# Editing a minibinder against a Fusobacterium hemolysin

The target was a hemolysin from Fusobacterium, possibly a single domain of it: MDEINDIGNVIANTIDNKGEDKRNFFGILRAQRGATDLYNISGDSLNLLNEAYKSNKIGADEYKEGLRNIIEATGNDLGLNVSLVYLDTSTMPKDSKGSVGAAYIDKETGRTLIPINTDKIGSISELLGTVFEEISHIRDGLAGRQDKKVADDKSNNEKGLESLGRPSNDYAKKKFEKNDSSINLTTDQYHIV

The starting design was a 63-residue minibinder: MRRRSYRILSSKQMKELLQEMLEAIGVKIDENGDDGTSDLEADYDTLESMLEEVEADLEAEAA

The two are predicted to dock like this:
Amino acid sequence: MDEINDIGNVIANTIDNKGEDKRNFFGILRAQRGATDLYNISGDSLNLLNEAYKSNKIGADEYKEGLRNIIEATGNDLGLNVSLVYLDTSTMPKDSKGSVGAAYIDKETGRTLIPINTDKIGSISELLGTVFEEISHIRDGLAGRQDKKVADDKSNNEKGLESLGRPSNDYAKKKFEKNDSSINLTTDQYHIV
Amino acid sequence: MRRRSYRILSSKQMKELLQEMLEAIGVKIDENGDDGTSDLEADYDTLESMLEEVEADLEAEAA
């Protein structure tokens, strides 16, 4: 963990917050810290993968496989059991067909699944933003930070902890913007020979 | 369409989800032919392996 994360924690601890302000601020800092953890573990590998794709050393299929391997290994380092799969609109689960990605958590075993709708992603930064977001959702769900929001925002038991999703998506897009590239993730293009 | 963040499932629900996806992927694999090297088949194999693990967990839970 670098000194920037420590500074963020100190700032959060010294701010005299009221309920709503405290929840929003801690939620943002927690999401940034979670995304920073992902980047600290995976960022060098992801930057190399992105550079290999941008320099035409690998194609989209190799990129997808490399990303799957990096993300599942990063999950293992975080104590998560993550499976990343590439689907399209026709193969996405029924309740996620309108989504770019989804996160499914088996509450009894901790197994988790991130299906990605390749029809809805046209760039590496969009893909990595989505993956970071779905991992943030998984971490929220496993930690019991429910979106139920029961979310009586003033409830001490609920705290109104923000999902790590959107801030984590934004973090990844910013971190990878310099080696961003368009990419065609769909499988239809390779099949017929 | 509702905002989604994540879905918390029982293992039985995870099994049903995996079966839904495998059926849909299987249809697309059949449409594309039987070459064994596509990413679609790699995703199928990943989901099939996960389904086997979930089914084993459900069998152990029922014991």

The site centred on target strands bearing V85, L87, Y104 and L113, bordered by charged residues such as R68, D88, E108 and R111. The binder paired its own strand with the backbone of target A103 to K107 and laid two helices over the adjoining surface.

All structures and binding effects described here came from a prediction model, not from laboratory measurement. Edited residues belong to the binder, and their contact partners to the target.

## Step 1: S11T + T46I

S11, at the start of the binder's first helix, hydrogen-bonded to target D106 and E108. T46, in the second helix, rested on target V85. The pair gave a predicted gain, and both edits were carried forward.

T11 kept the hydrogen bonds, while I46 reached target R68 as well as V85. Isoleucine plausibly suited the nonpolar surface offered by valine and the arginine stalk, although neither edit was tested alone.

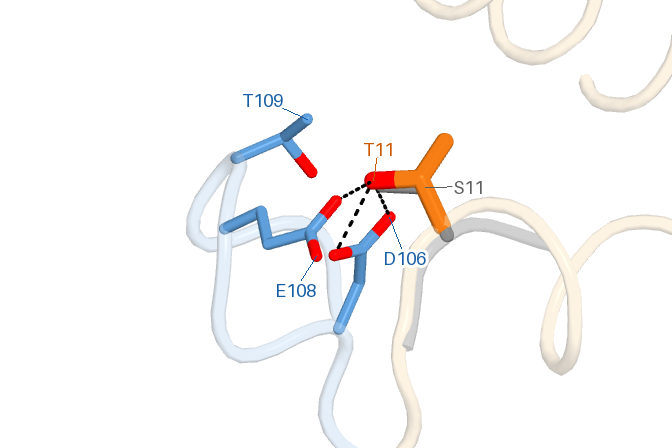
S11T beside target D106, E108 and T109, with the old side chain gray, the new one orange and target residues blue. Only one of the repeated predictions is pictured each time, with dashes for its possible hydrogen bonds; a bond that most other predictions lack is treated as absent in the text.

## Step 2: Y6F + E53D

Y6, on the binder's strand, lay against target A103, I105, H137, G141 and Q146 and hydrogen-bonded to D147. Binder E53 formed a salt bridge with target R111. Predicted binding was essentially unchanged, and the edits were not kept.

F6 retained A103, H137 and Q146, and the shorter D53 still paired with R111. The tyrosine hydroxyl therefore seemed dispensable.

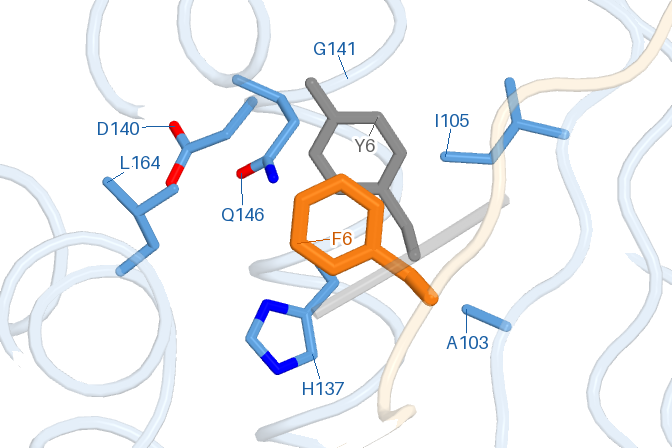
Y6F among target A103, I105, H137 and Q146.

## Step 3: M14Q + E20A

In the first helix, M14 leaned on target Y104, and E20 hydrogen-bonded to the backbone of target K94. The result was a large predicted loss, and the binder could not be placed reliably.

Glutamine may have put an unsatisfied polar group against the aromatic ring, while alanine could not make the side-chain hydrogen bond. This step could not separate the two effects.

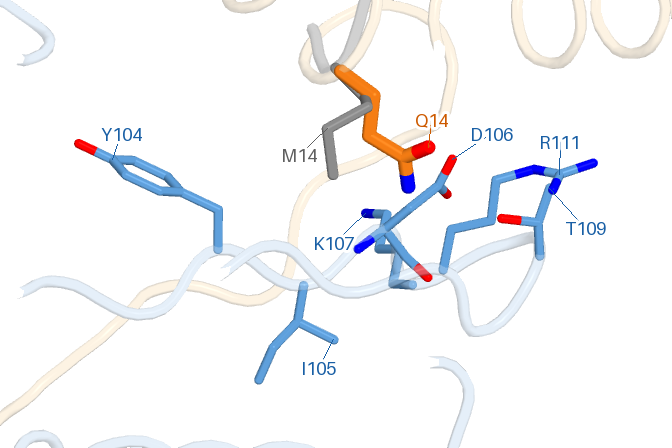
M14Q laid onto the earlier design's pose, near target Y104, I105 and D106.

## Step 4: Y6F + S10D

Binder Y6 sat between target A103, H137 and D147, while loop residue S10 only grazed target D106 and E108. The edits were predicted to be tolerated, but did not displace the best design so far.

F6 lost D147 and gained target L161, again suggesting that the ring sufficed. D10 brought a negative charge near target E108 at no evident net cost.

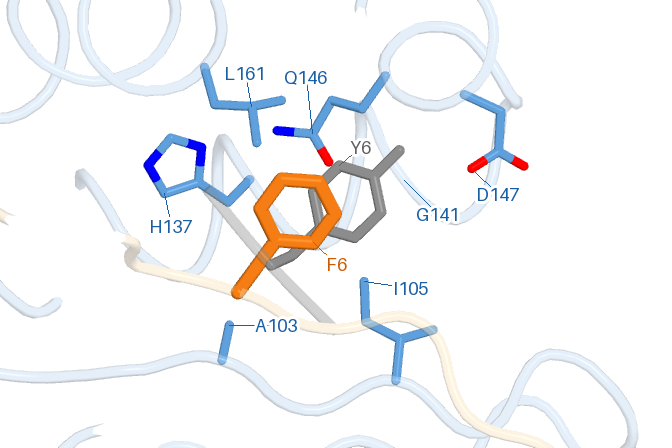
Y6F with target A103, H137, D147 and L161.

## Step 5: R3S + M21F + K28L + D43A

Binder R3 brushed target E158, M21 nestled among L87, P93 and L113, and K28 paired with D88. Binder D43 held both target R68, by a salt bridge, and the Y86 backbone, by a hydrogen bond. Predicted binding was sharply reduced, leaving no trustworthy pose.

A rigid phenylalanine might have crowded the space that methionine filled, and the edits at 28 and 43 removed complementary charges. Any of these could have contributed.

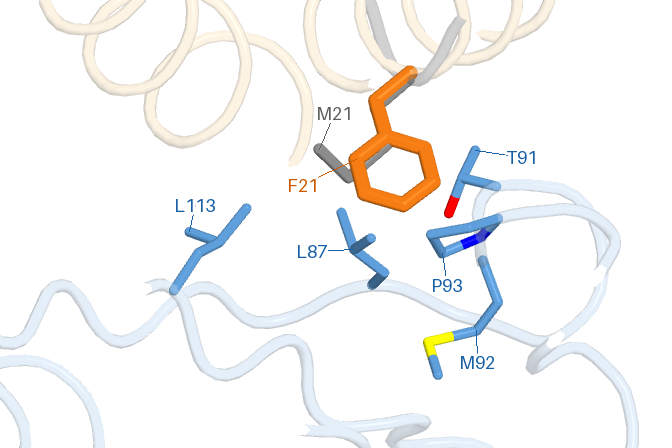
M21F laid onto the earlier design's pose, among target L87, P93 and L113.

## Step 6: Y6R + E20K + D43N + L47D

Binder Y6 lay against target H137 and its neighbours, E20 bonded to K94, D43 engaged R68 and Y86, and L47 covered V85 and L113. The combination was predicted to be severely damaging, and no dependable complex emerged.

L47D was a likely contributor, because burying a carboxylate against nonpolar side chains strips away its water without compensation. The other edits also altered interface charge, so the cause remained uncertain.

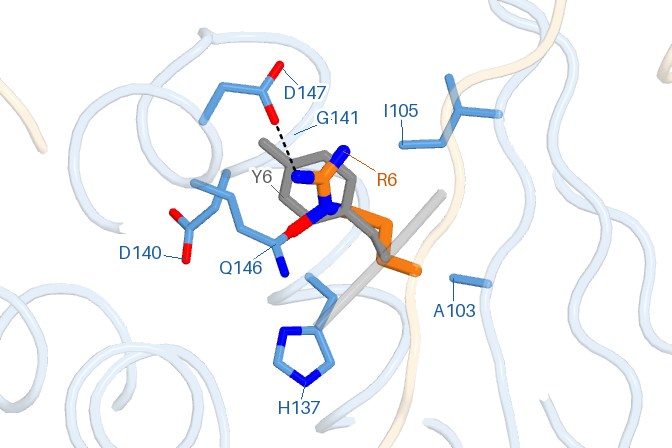
Y6R with target A103, I105, H137 and D147.

## Step 7: R3P + S5G + I25L + L47E

In the binder's opening loop, R3 skimmed target E158, and S5 touched H137 and hydrogen-bonded to the L161 backbone. In its helices, I25 met target L87 and T91, and L47 met V85 and L113. This variant was far inferior by the score, with its position on the target unresolved.

An acid at position 47 was again suspect, though altered loop flexibility or the different branching of L25 could also have mattered.

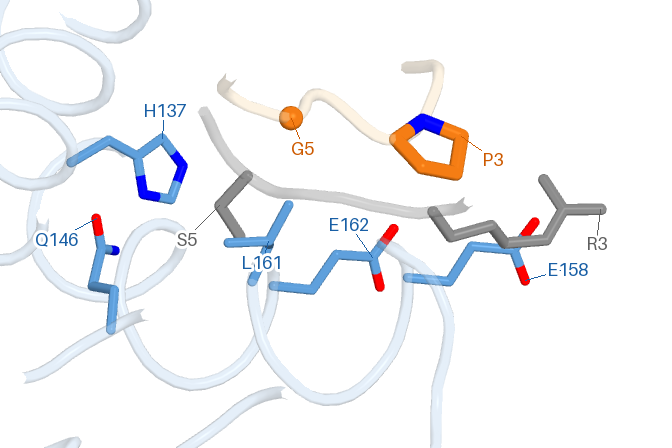
S5G and R3P with target H137, E158, L161 and E162.

## Step 8: I8L + I25R + D43S + L47H

On the binder's strand, I8 contacted target I105, K107 and G141. I25 and L47 covered the target patch around V85 and L87, beside the salt bridge from D43 to target R68. These edits were expected to hurt greatly, and the model found no convincing placement.

Polar replacements at 25 and 47 probably matched the greasy patch poorly, and serine lacked aspartate's charge. Their individual shares were unknown.

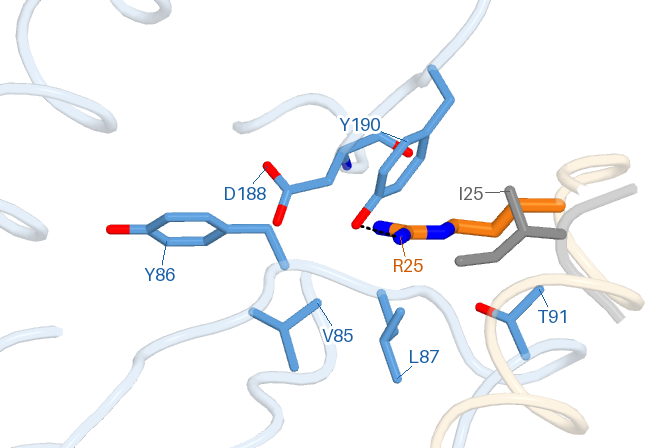
I25R with target V85, L87 and T91.

## Step 9: T11Y + M21L

Binder T11 hydrogen-bonded to target D106 and E108, and M21 fitted against L87, P93 and L113. A large predicted loss followed, with no reliable contacts to inspect.

Tyrosine may have been too long for a spot that accommodated serine and threonine. Alternatively, branched leucine may have fitted less well than flexible methionine, despite being hydrophobic too.

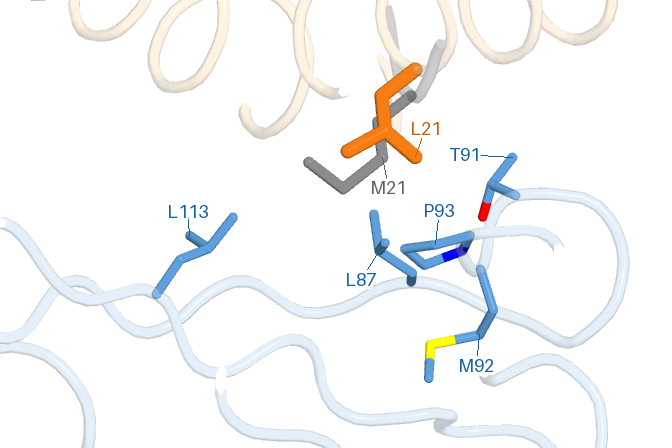
M21L laid onto the earlier design's pose, beside target L87, P93 and L113.

## Step 10: M1F + S5N

Binder M1 had no persistent partner, while S5 touched target H137 and the L161 backbone. Predicted binding stayed about level, so neither edit was retained.

F1 remained unengaged, and N5 made a backbone hydrogen bond with target A103, an interaction needing no particular side chain. Binder Y6 lost its G141 contact and a hydrogen bond to D147, consistent with those being minor.

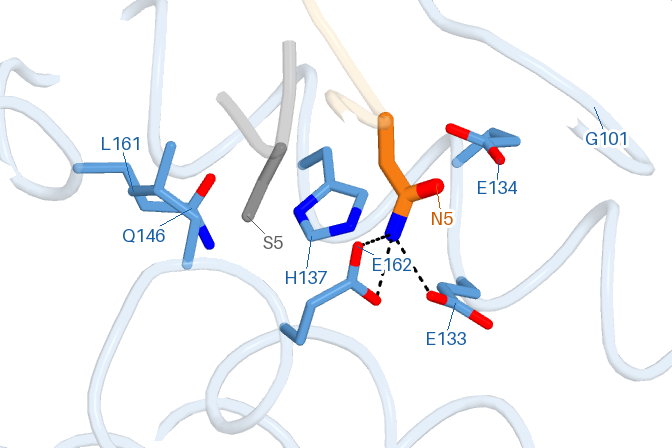
S5N near target H137, Q146 and L161.

## Step 11: Y6F + S10T + V54A + E61R

Binder Y6 occupied its site by target H137 and D147, S10 grazed D106 and E108, and V54 scarcely reached R111. Late in the second helix, E61 sat close to the like-charged target E108. The variant was superior by the score, and all four edits joined the best design so far.

R61 formed a salt bridge with E108, and T10 settled against the same residue. F6 touched target A103, H137, Q146 and E162, while A54 remained marginal. Turning repulsion into attraction was a plausible reason for the gain, but no edit was isolated.

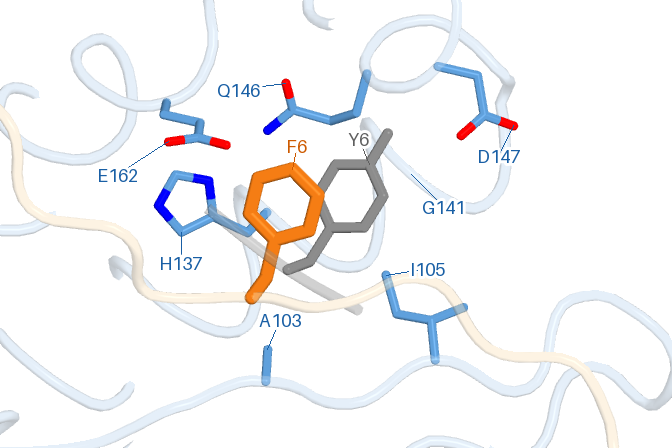
Y6F among target A103, H137, Q146 and E162.

## Step 12: R3Y + R4D + K28R + A42Q

Binder R4 and K28 formed salt bridges with target E162 and D88, respectively. R3 lightly touched target V100 and E162, and A42 brushed R68. The set was predicted to be neutral and was left behind.

R28 preserved the D88 bridge, Y3 leaned on E162, and Q42 hydrogen-bonded to target E65. D4 lost its bridge and approached the acidic target E158. These changes either offset one another or mattered little.

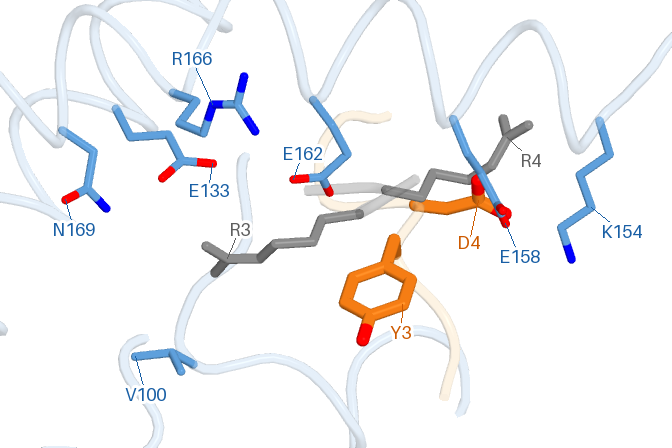
R4D and R3Y near target V100, E158 and E162.

## Step 13: S5G + N32L + E53D + R61Q

Binder S5 hydrogen-bonded to target A103 and H137, and N32 had no steady partner. E53 and R61 paired with target R111 and E108, respectively. Predicted binding hardly moved, and the best design so far stood.

G5 kept the backbone bond to A103, and L32 skimmed target Q189 and I192. Both salt bridges disappeared, which cautioned against crediting R61 alone for step 11.

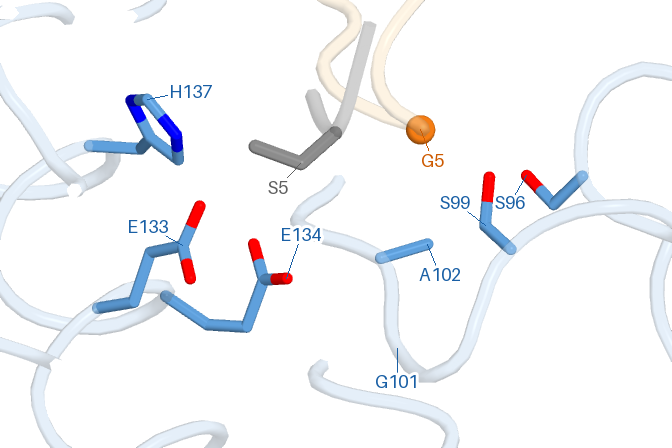
S5G near target G101, A102 and H137.

## Step 14: R2A + E20G + K28I + N32Q

Binder R2 grazed target E158, E20 bonded to the K94 backbone, and K28 engaged D88 and T91. N32 made no lasting contact. There was no clear predicted gain or loss, and the edits were dropped.

A2 and G20 had no steady partners, I28 and Q32 made only glancing contacts, and binder F6 gained target L161. By inference, M14Q was the likelier culprit in step 3, and losing the K28 bridge was unlikely to explain step 5.

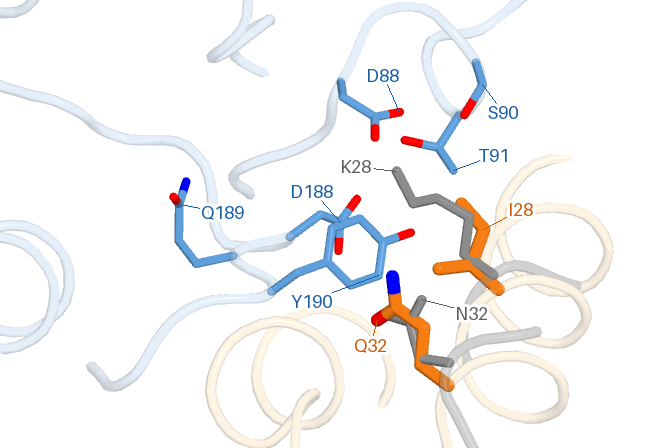
K28I and N32Q with target D88, S90, T91 and Y190.

## Step 15: R3P + D57E

Binder R3 lay loosely by target V100 and E162, while D57, in the second helix, formed a salt bridge with R111. The pair was about equal by the score and was not adopted.

P3 had no steady contact, and E57 traded the bridge for packing against target T109. Binder M50 took over from E53 in packing against R111, suggesting an adaptable edge.

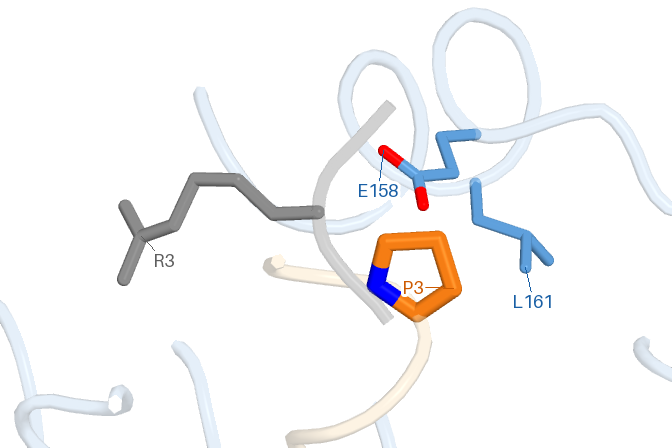
R3P near target E158 and L161, with the old binder laid onto the new pose.

## Step 16: S5E + L17H + A42V + M50P

Binder S5 bonded to target A103 and H137, L17 rested on P93 and Y104, A42 brushed R68, and M50 covered S83 and L113. Predicted binding was reduced, and the edits were discarded.

P50 lost methionine's contacts and may have distorted the second helix, since proline lacks a backbone NH. Elsewhere, binder E20, K28 and D43 lost some packing. H17 kept leucine's partners and added a hydrogen bond to target D95, E5 contacted H137 and D147, and V42 stayed marginal. Proline was the leading suspect, though unproven.

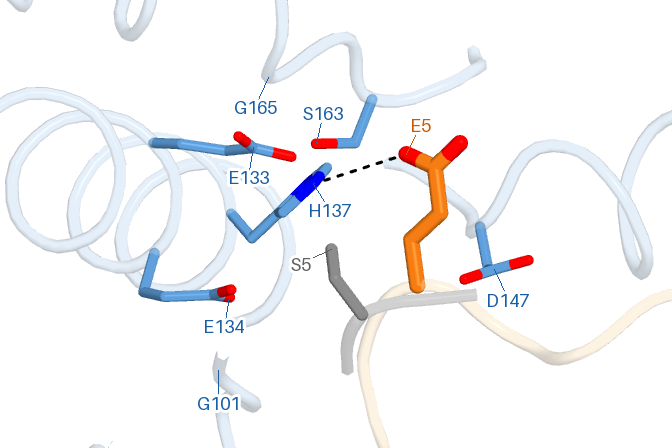
S5E near target E134, H137 and D147.

## What this target wants from a binder

The best design came from step 11. It carried Y6F + S10T + S11T + T46I + V54A + E61R, and its predicted binding was improved over the start, with a confidently modelled interface.

Final sequence: MRRRSFRILTTKQMKELLQEMLEAIGVKIDENGDDGTSDLEADYDILESMLEEAEADLEARAA

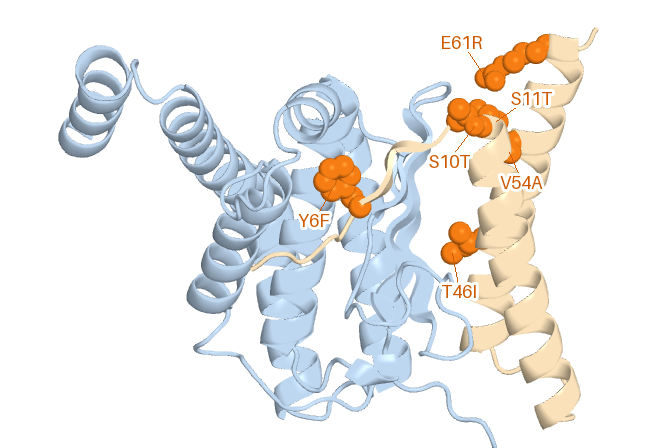
The whole final complex, with the target pale blue, the binder pale orange and side chains that differ from the start as orange spheres.

The predictions favored a binder whose R7 and L9 paired backbone to backbone with the target strand, next to an aromatic residue at position 6. Hydrophobic binder residues M14, L17, M21, I25, I46, L47 and M50 covered the target surface formed by V85, L87, P93, Y104 and L113. The favored designs also kept a small hydroxyl side chain at 11 for target D106 and E108, and aspartate at 43 for target R68 and Y86.

Binder T10 and R61 accompanied a predicted gain, but the outer salt bridges from positions 28, 53, 57 and 61 could each be lost, and the opening loop accepted varied residues.

The predictions argued against polar or charged replacements at 14, 25 and 47, reshaping M21, bulk at 11, neutralizing D43 and proline in the second helix. Each of these warnings was inferred from edits made in combination.